# Tuning a minibinder against cyclic pyranopterin monophosphate synthase

A leucine juts from a helix lined with glycine and alanine, offering a nonpolar foothold beside a loop rich in exposed backbone. This is the site on our target, cyclic pyranopterin monophosphate synthase from Geotalea uraniireducens, and facing it is a 64-residue helical minibinder. All the structures and binding outcomes here come from computation, and none from experiment.

Target sequence: MSFNHFDEQGQAIMVDVSGKEPTLRTARAQAVVRLRPETLQAILDGRMTKGDVLGVARLAGIAAAKKTPELIPLSHPLAIHHAAVEFATDPETGEIAVTATVRAFERTGVEMEAMVSASVAALTVYDMCKGSDKGITIGQVALLYKEGGKSGVYRREEER

Starting binder: MSRFTKEDMDSLMSFIKEVPFDIDDLEEFLESVERFLKNNPDEENRAVYSEFRSRLKEYIRENR

Here is the predicted structure of the unmutated complex.
């Protein structure tokens, strides 16, 4: 009999190590920002007087992924291995799709880190442009993809 | 009117230092800053943002 723990009565117990094991976890989330087409064109042309809107928003999203347990009270601290923020723009509609991808080697998924990252990056676009465009909206924030958990791969099919 | 100010530069540098970021992410940001400077015609805006680029570049060098 092999024991690595004892109960309050001194009786040997087997520590249950059959719980979840760390796996490589990936999650991708998207937030959609709608601006006037003129505002988006100014961003793309480097004409925004507050500076490099998408560059700063990218940093804010990366930071937010790392700071998620400080913002979401029941989220556990995680060691983020990778956080990336990307932008897809449609100058005709004024839409920016903000996509955050987060990876970690952990016992829990990283969907909250991805969701918070995309959201904060979108809010940073709003903040830097609100002086020029008062009608900016942040629309759908959604999980697009996750993998590495016991339930397998999740992929949002409706966003194609 | 709503330009990138010296106060904005100080705040952004403080944010970068507090996070802190992987150097590769900061190097990608530096490339983005350099593209912004190349495209921006406003002389006053370029001057403050050019100082920001210099401070960012030095920070990256010191933390490589």
């Amino acid at each position: 009999m092999s024991f690595n723990h004892f109960d309050e009565q001194g009786q040997a117990i087997m520590v249950d190590v059959s719980g979840k094991e760390p796996t490589l976890r990936t999650a991708r989330a998207q937030a959609v920002v709608r601006l006037r087409p003129e505002t988006l064109q100014a961003i793309l042309d480097g004409r925004m007087t507050k500076g490099d809107v998408l560059g700063v928003a990218r940093l804010a999203g990366i930071a937010a992924a790392k700071k998620t347990p400080e913002l979401i009270p029941l989220s556990h601290p995680l060691a983020i291995h990778h956080a990336a923020v990307e932008f897809a723009t449609d100058p005709e509609t004024g839409e920016i799709a903000v996509t955050a991808t987060v990876r970690a080697f952990e016992r829990t998924g990283v969907e909250m880190e991805a969701m918070v990252s995309a959201s904060v990056a979108a809010l940073t676009v709003y903040d830097m442009c609100k002086g020029s465009d008062k009608g900016i909206t942040i629309g759908q924030v959604a999980l697009l993809y996750k993998e590495g958990g016991k339930s397998g791969v999740y992929r949002r099919e409706e966003e194609r | 009117m709503s330009r990138f100010t010296k106060e904005d530069m100080d705040s952004l540098m403080s944010f970068i230092k507090e996070v802190p970021f992987d150097i590769d992410d900061l190097e990608e940001f530096l490339e983005s800053v350099e593209r912004f400077l190349k495209n921006n015609p406003d002389e006053e805006n370029r001057a403050v943002y050019s100082e920001f680029r210099s401070r960012l570049k030095e920070y990256i060098r010191e933390n490589r």

The binder's F15, I16, V19, F21 and F29 cover the target helix around that leucine, L59. Its S2, F4, F36 and Y49 meet the target loop running from G46 to D52. Each step makes one or more swaps in the parent, the best design so far.

## Step 1: S2G + Y49K

Binder S2 hydrogen-bonds through its backbone to target T49, while Y49 lies against target G51 and D52 and bonds to the D52 backbone. The pair of swaps brings a slight predicted loss and is dropped.

G2 keeps its backbone bond, and K49 bonds to the backbone of target T49 instead. Losing the aromatic cover over the loop may be the cost, though a more flexible glycine could also contribute.

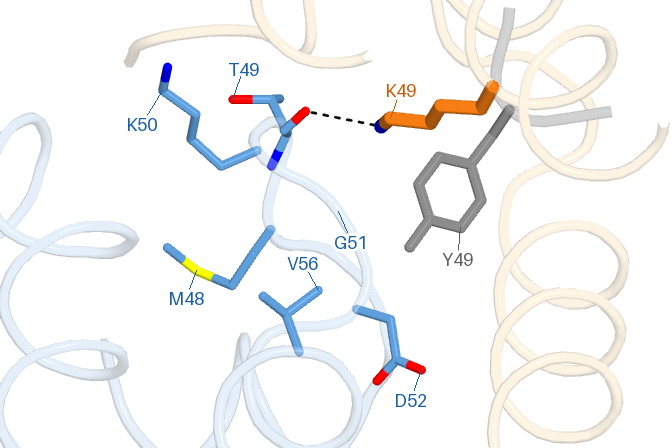
Y49K beside target M48 to D52 and V56, with the old side chain gray, the new one orange and target residues blue. Each close-up shows one of several predicted models, with close polar atoms joined by dashes; only those that persist from model to model count as bonds in the text.

## Step 2: R3Y + V19E

Both positions lie in binder loops, R3 grazing target T49 and K50, and V19 resting on target A63. Predicted affinity hardly moves, so the parent stays.

Y3 leans on target T49, and E19 keeps the A63 contact while forming a salt bridge with target K67. An exposed charge pair may only repay the cost of displacing water.

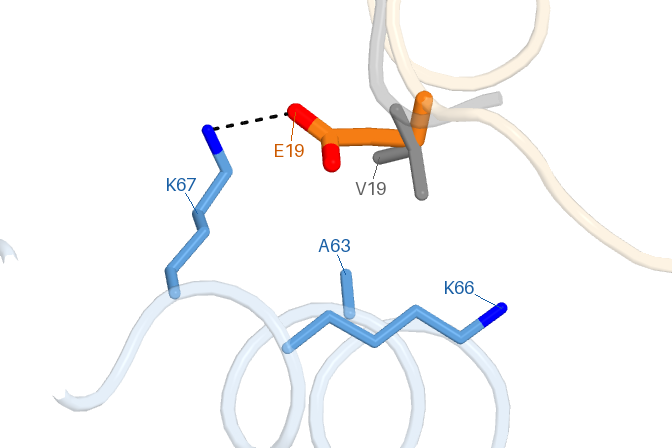
V19E with target A63, K66 and K67.

## Step 3: E28A

E28, in the binder's second helix, lies along target R58 and forms a salt bridge with it. Trimming it to alanine has a neutral predicted effect, and the swap is not kept.

A28 scarcely reaches the arginine, which suggests that this bridge is dispensable.

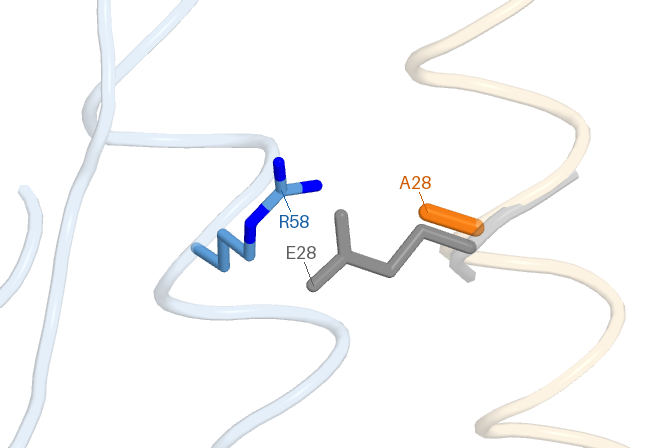
E28A opposite target R58.

## Step 4: V19Q

Glutamine replaces the binder valine that sits on target A63. The predicted effect is probably negative, and valine stays.

Q19 touches target A63 and K67 but has no charge to pair with the lysine. Binder P20 also loses its bond to target K66, and D25 its bridge to target R58, so a small shift of this loop may be responsible.

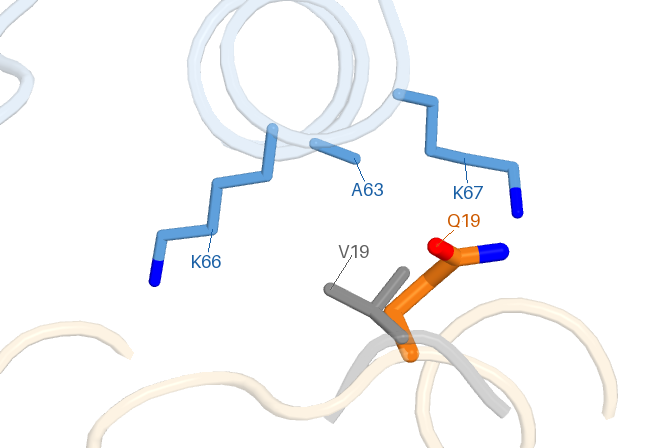
V19Q near target A63, K66 and K67.

## Step 5: F29V

From the binder's second helix, F29 spreads over target G55, V56 and L59. With valine there, predicted affinity falls sharply, and the parent is retained.

The binder no longer settles into a reliable position, so its new contacts cannot be read. Valine branches close to the backbone and suits helices poorly, which may matter beyond its smaller size.

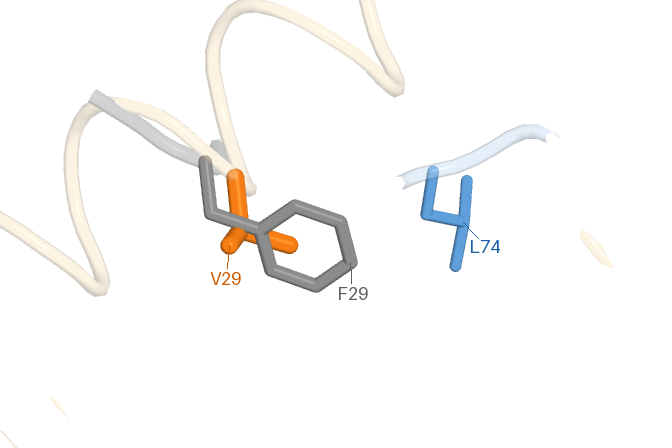
F29V with target L74, the old binder laid onto the new pose.

## Step 6: V19Q + F36Q

Binder V19 contacts target A63, and F36 covers target G46, G51 and D52. This variant is predicted to bind more weakly and is set aside.

Q19 still touches A63, while Q36 bonds to the target backbone at M48, G51 and D52. A flat ring may suit this glycine-rich surface better than an amide does, but V19Q is already suspect, so the blame cannot be assigned.

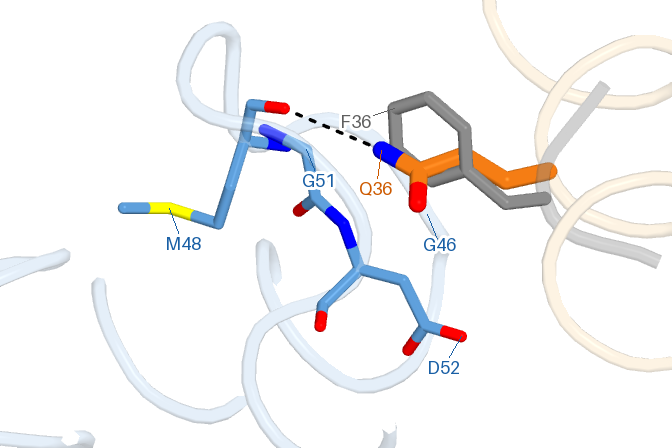
F36Q against target G46, M48, G51 and D52.

## Step 7: N39K

N39, at the end of the binder's second helix, only brushes target D45. Lysine gives a predicted gain, and this design becomes the parent.

K39 lies against D45 and hydrogen-bonds to the backbone of target L44, while binder N40 gains a bond to the backbone of target G46. Lysine's reach and positive charge plausibly suit the end of a target helix, where carbonyl oxygens are exposed.

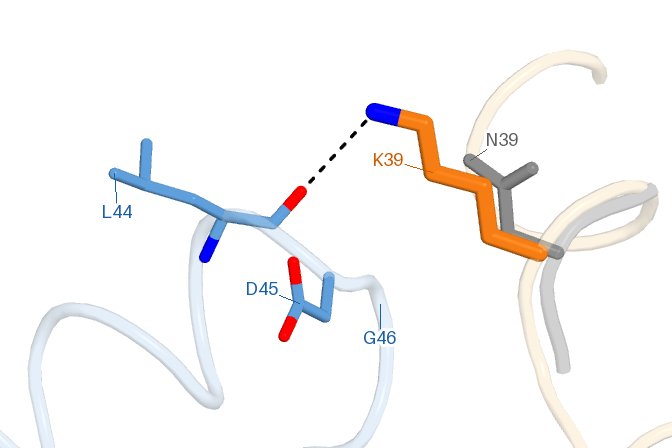
N39K beside target L44, D45 and G46.

## Step 8: V19E

Glutamate is now tried alone in place of binder V19, which rests on target A63. Predicted binding is essentially unchanged, and V19 remains.

E19 again reaches target A63 and bridges to K67. As in step 2, the extra salt bridge appears to bring no net benefit.

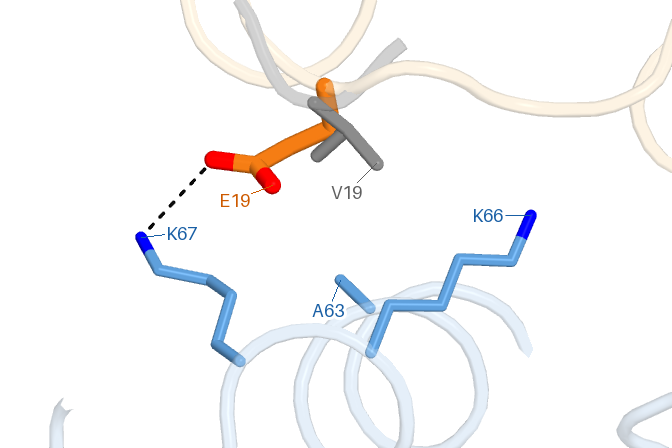
V19E facing target A63, K66 and K67.

## Step 9: S2N + N40Q

Binder S2 bonds through its backbone to target T49, and N40 bonds to the backbone of target G46. The modelled interface improves, and both swaps carry forward.

The old bonds survive. N2 adds a backbone-to-backbone bond with target K50, and Q40 also reaches the backbone of target M48. Glutamine's extra carbon may place its amide better along the loop, although this step alone cannot divide the credit.

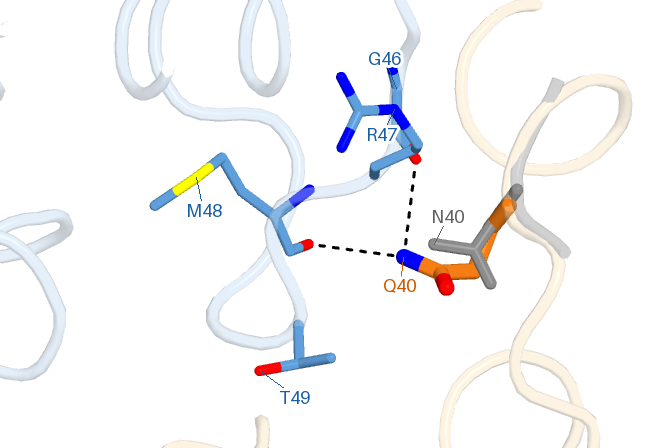
N40Q along target G46, R47, M48 and T49.

## Step 10: N2A

Alanine replaces binder N2, whose backbone bonds to target T49 and K50. The prediction is about level, leaving the parent in place.

A2 keeps the T49 bond and loses the one to K50. The asparagine thus seems to matter little, pointing to Q40 as the likelier source of the previous gain.

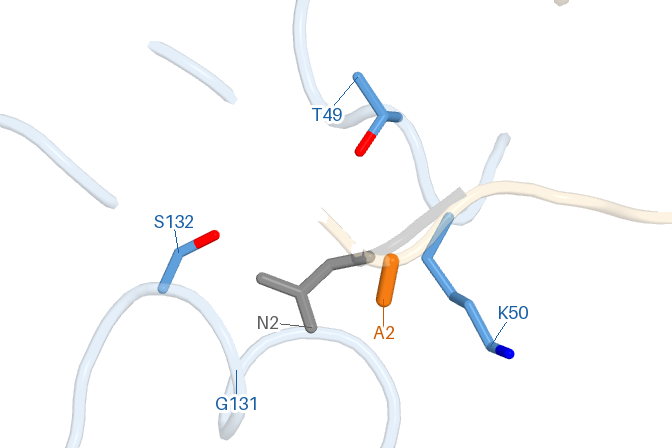
N2A near target T49, K50, G131 and S132.

## Step 11: N2Y + L26Y

Tyrosines replace binder N2, bonded to target T49 and K50, and L26, at the fringe of target L59. The result is a large predicted loss, and neither is kept.

Y2 retains the T49 bond and contacts target K50 and G131, but Y26 finds no lasting partner. Binder D25 loses target I62, and Q40 its bond to target M48. A bulky ring at position 26 might disturb the binder's own packing, though either swap could be responsible.

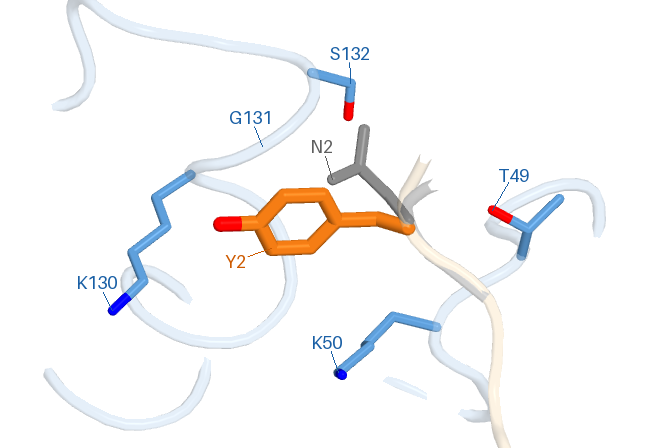
N2Y among target T49, K50, K130, G131 and S132.

## Step 12: R3S + F4N

Binder R3 has only a glancing contact with target T49 and K50, whereas F4 pairs backbones with T49 and leans on K50. Predicted affinity falls, so the parent stands.

Neither new residue holds on to the target, and binder N2 loses its bonds too. The phenylalanine may position this whole segment for backbone pairing, but it is not tested alone.

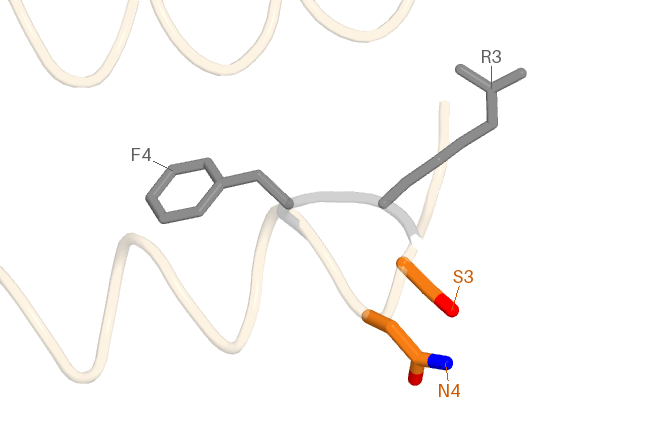
F4N and R3S, the old binder laid onto the new pose, with no target residue near enough to draw.

## Step 13: D8E + E28D

Binder D8, in the first helix, forms a salt bridge with target K50, as E28 does with target R58. Lengthening one acid and shortening the other makes no clear predicted difference, and the pair is left behind.

E8 keeps its bridge, while D28 lets go of the target and binder D25 also loses its bridge to R58. Pairing with that arginine again looks optional.

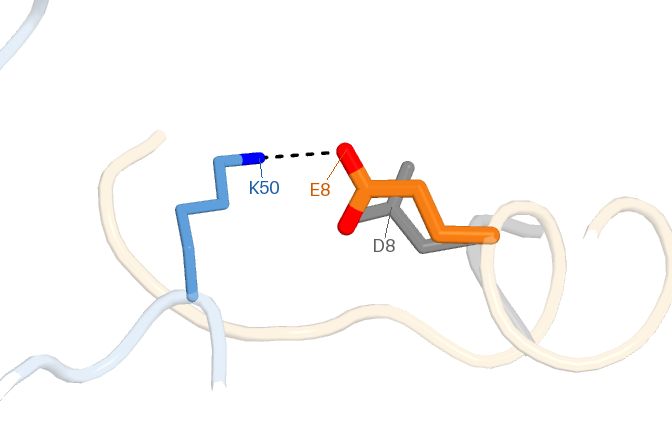
D8E beside target K50.

## Step 14: N2S + K39N

These swaps restore starting residues where binder N2 bonds to target T49 and K50, and K39 engages target L44 and D45. Predicted affinity holds roughly steady, and the parent keeps N2 and K39.

S2 retains the T49 bond, and N39 merely skims target D45 and G46. The contacts do not explain why lysine helps in step 7 yet is hardly missed here. Since this variant differs from the start only by N40Q, it strengthens the case for that glutamine.

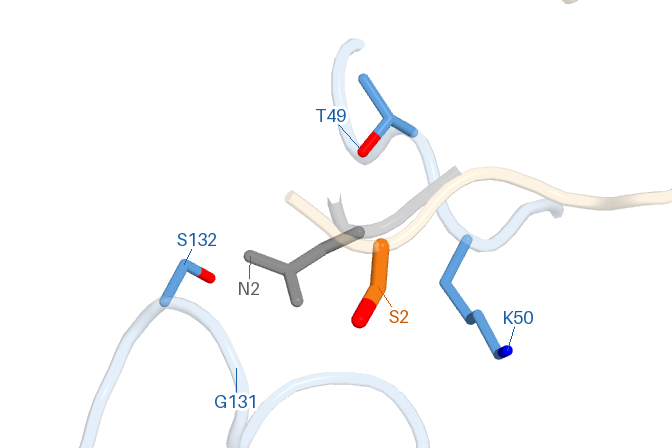
N2S with target T49, K50, G131 and S132.

## Step 15: M1S + N45V

Binder M1 has no stable contact, while N45, in the third helix, touches target T49 and bonds to its backbone. The variant is predicted to bind slightly more tightly and takes over as parent.

S1 grazes target K50. V45 gives up the hydrogen bond but stays against T49, now joined by binder D42. Valine may suit the threonine's methyl group, though the two swaps are not separated.

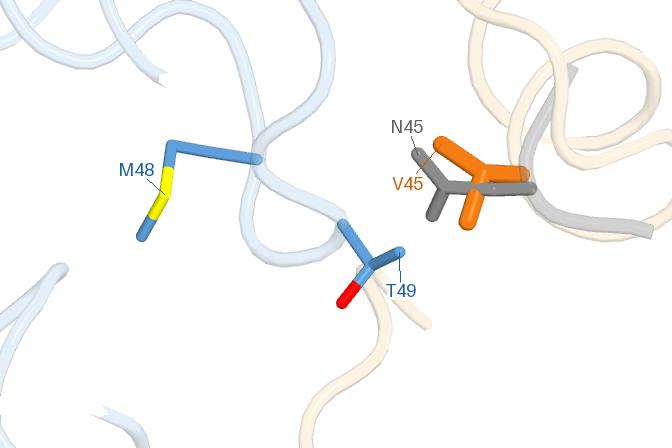
N45V next to target M48 and T49.

## Step 16: F29A

Alanine removes the binder ring that spans target G55, V56 and L59. The modelled interface deteriorates slightly, and F29 stays.

A29 touches only L59, and binder D8, L12 and Q40 lose links to target K50, V56 and G46, respectively. The penalty is much milder than valine's on an earlier parent, perhaps because alanine sits comfortably in a helix.

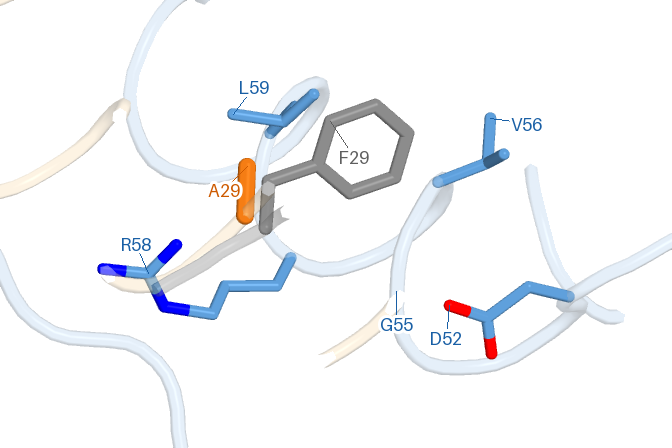
F29A over target D52, G55, V56, R58 and L59.

## Step 17: N2D + F29S

In this parent, N2 bonds to target T49 and touches G131, while F29 covers target G55, V56 and L59. The predicted effect is neutral, and the parent is unchanged.

D2 keeps the T49 bond. S29 contacts L59 and hydrogen-bonds to target R58, which may offset the missing ring, although D2 could also contribute. An aromatic residue here does not seem essential.

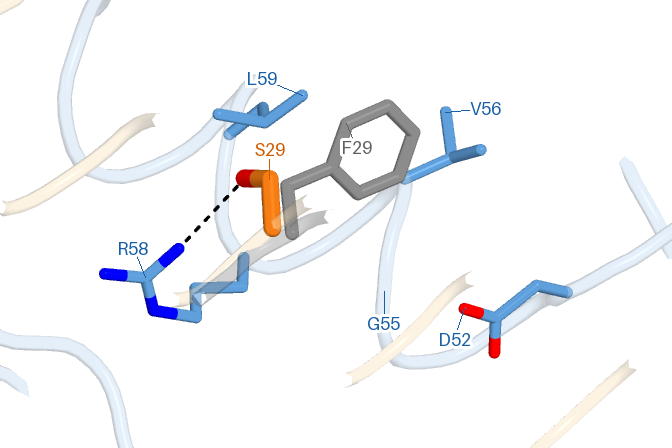
F29S facing target D52, G55, V56, R58 and L59.

## Step 18: D22W + Q40Y

Two binder loop residues turn aromatic: D22, just within reach of target K66, and Q40, bonded to the target backbone at G46 and M48. The predicted effect is negative, and both are discarded.

W22 spreads over target K66, I80, H81 and H82. Y40 covers target G46 through T49 but lacks glutamine's hydrogen bonds. Broader contact may be a poor trade for those bonds, though the tryptophan could carry its own cost.

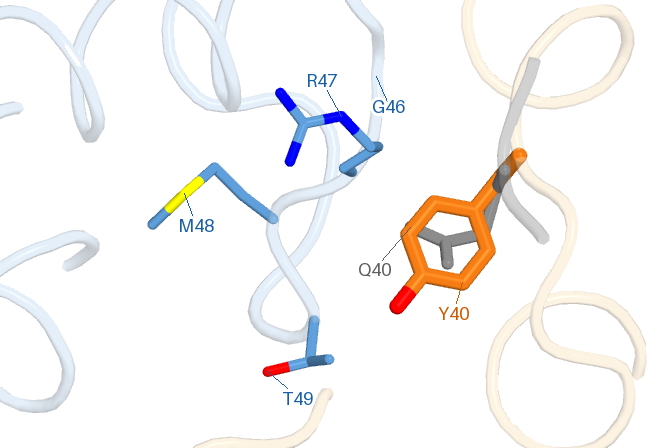
Q40Y along target G46, R47, M48 and T49.

## Step 19: R3Y + F29A

Binder R3 lightly touches target T49 and K50, and F29 sits over target G55, V56 and L59. Predicted affinity falls steeply, and the parent stays.

No dependable bound arrangement emerges, so contacts cannot explain the drop. R3Y belongs to a neutral pair in step 2 and F29A alone costs little, suggesting that tolerable swaps can combine badly.

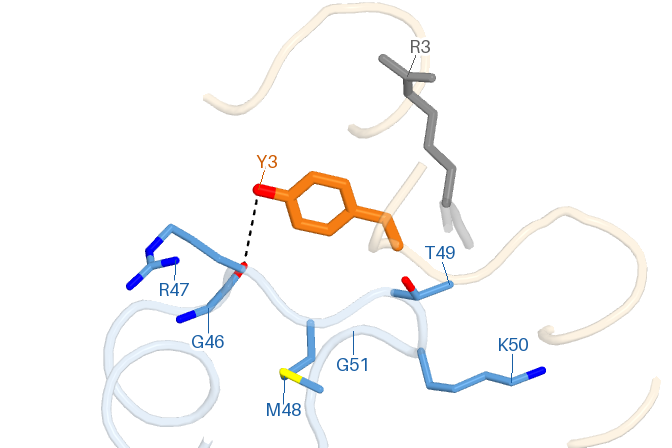
R3Y with target G46 through G51, the old binder laid onto the new pose.

## The final design: M1S + S2N + N39K + N40Q + N45V

The best design is the parent made in step 15. It is predicted to bind far more tightly than the start, with a confidently modelled interface.

Final binder: SNRFTKEDMDSLMSFIKEVPFDIDDLEEFLESVERFLKKQPDEEVRAVYSEFRSRLKEYIRENR

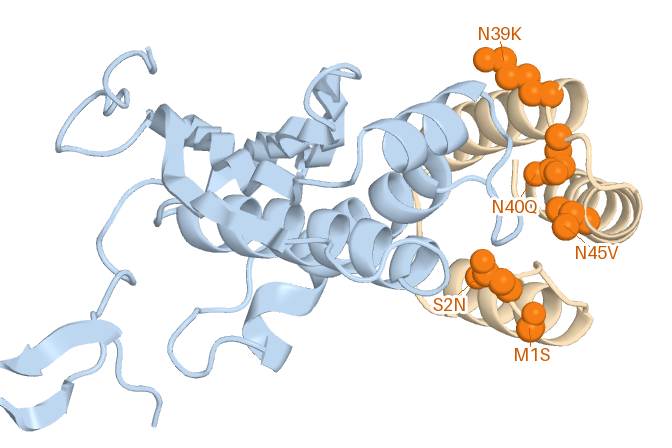
The final complex, with the target pale blue, the binder pale orange and side chains that differ from the start as orange spheres.

## What this target wants

On the target helix, the best predicted design keeps nonpolar cover over G55, V56, L59, I62 and A63, supplied by binder L12, F15, I16, V19, F21 and F29. Only positions 19 and 29 of these are varied. Position 19 accepts valine or glutamate. Phenylalanine is the safest choice at 29, although serine is tolerated alongside N2D.

On the target loop, the predictions favor polar side chains long enough to reach exposed backbone. Binder Q40 has the strongest support, and K39 helps in one setting. They also favor keeping the rings of binder F4, F36 and Y49 and, slightly, a small nonpolar residue at 45, though that evidence comes from paired swaps. Binder position 2 works mainly through its backbone and accepts several small residues.

The predictions give little reward for salt bridges to target R58 or K67. They argue against valine at binder position 29, probably against glutamine at 19, and against the combinations N2Y + L26Y, D22W + Q40Y and R3Y + F29A.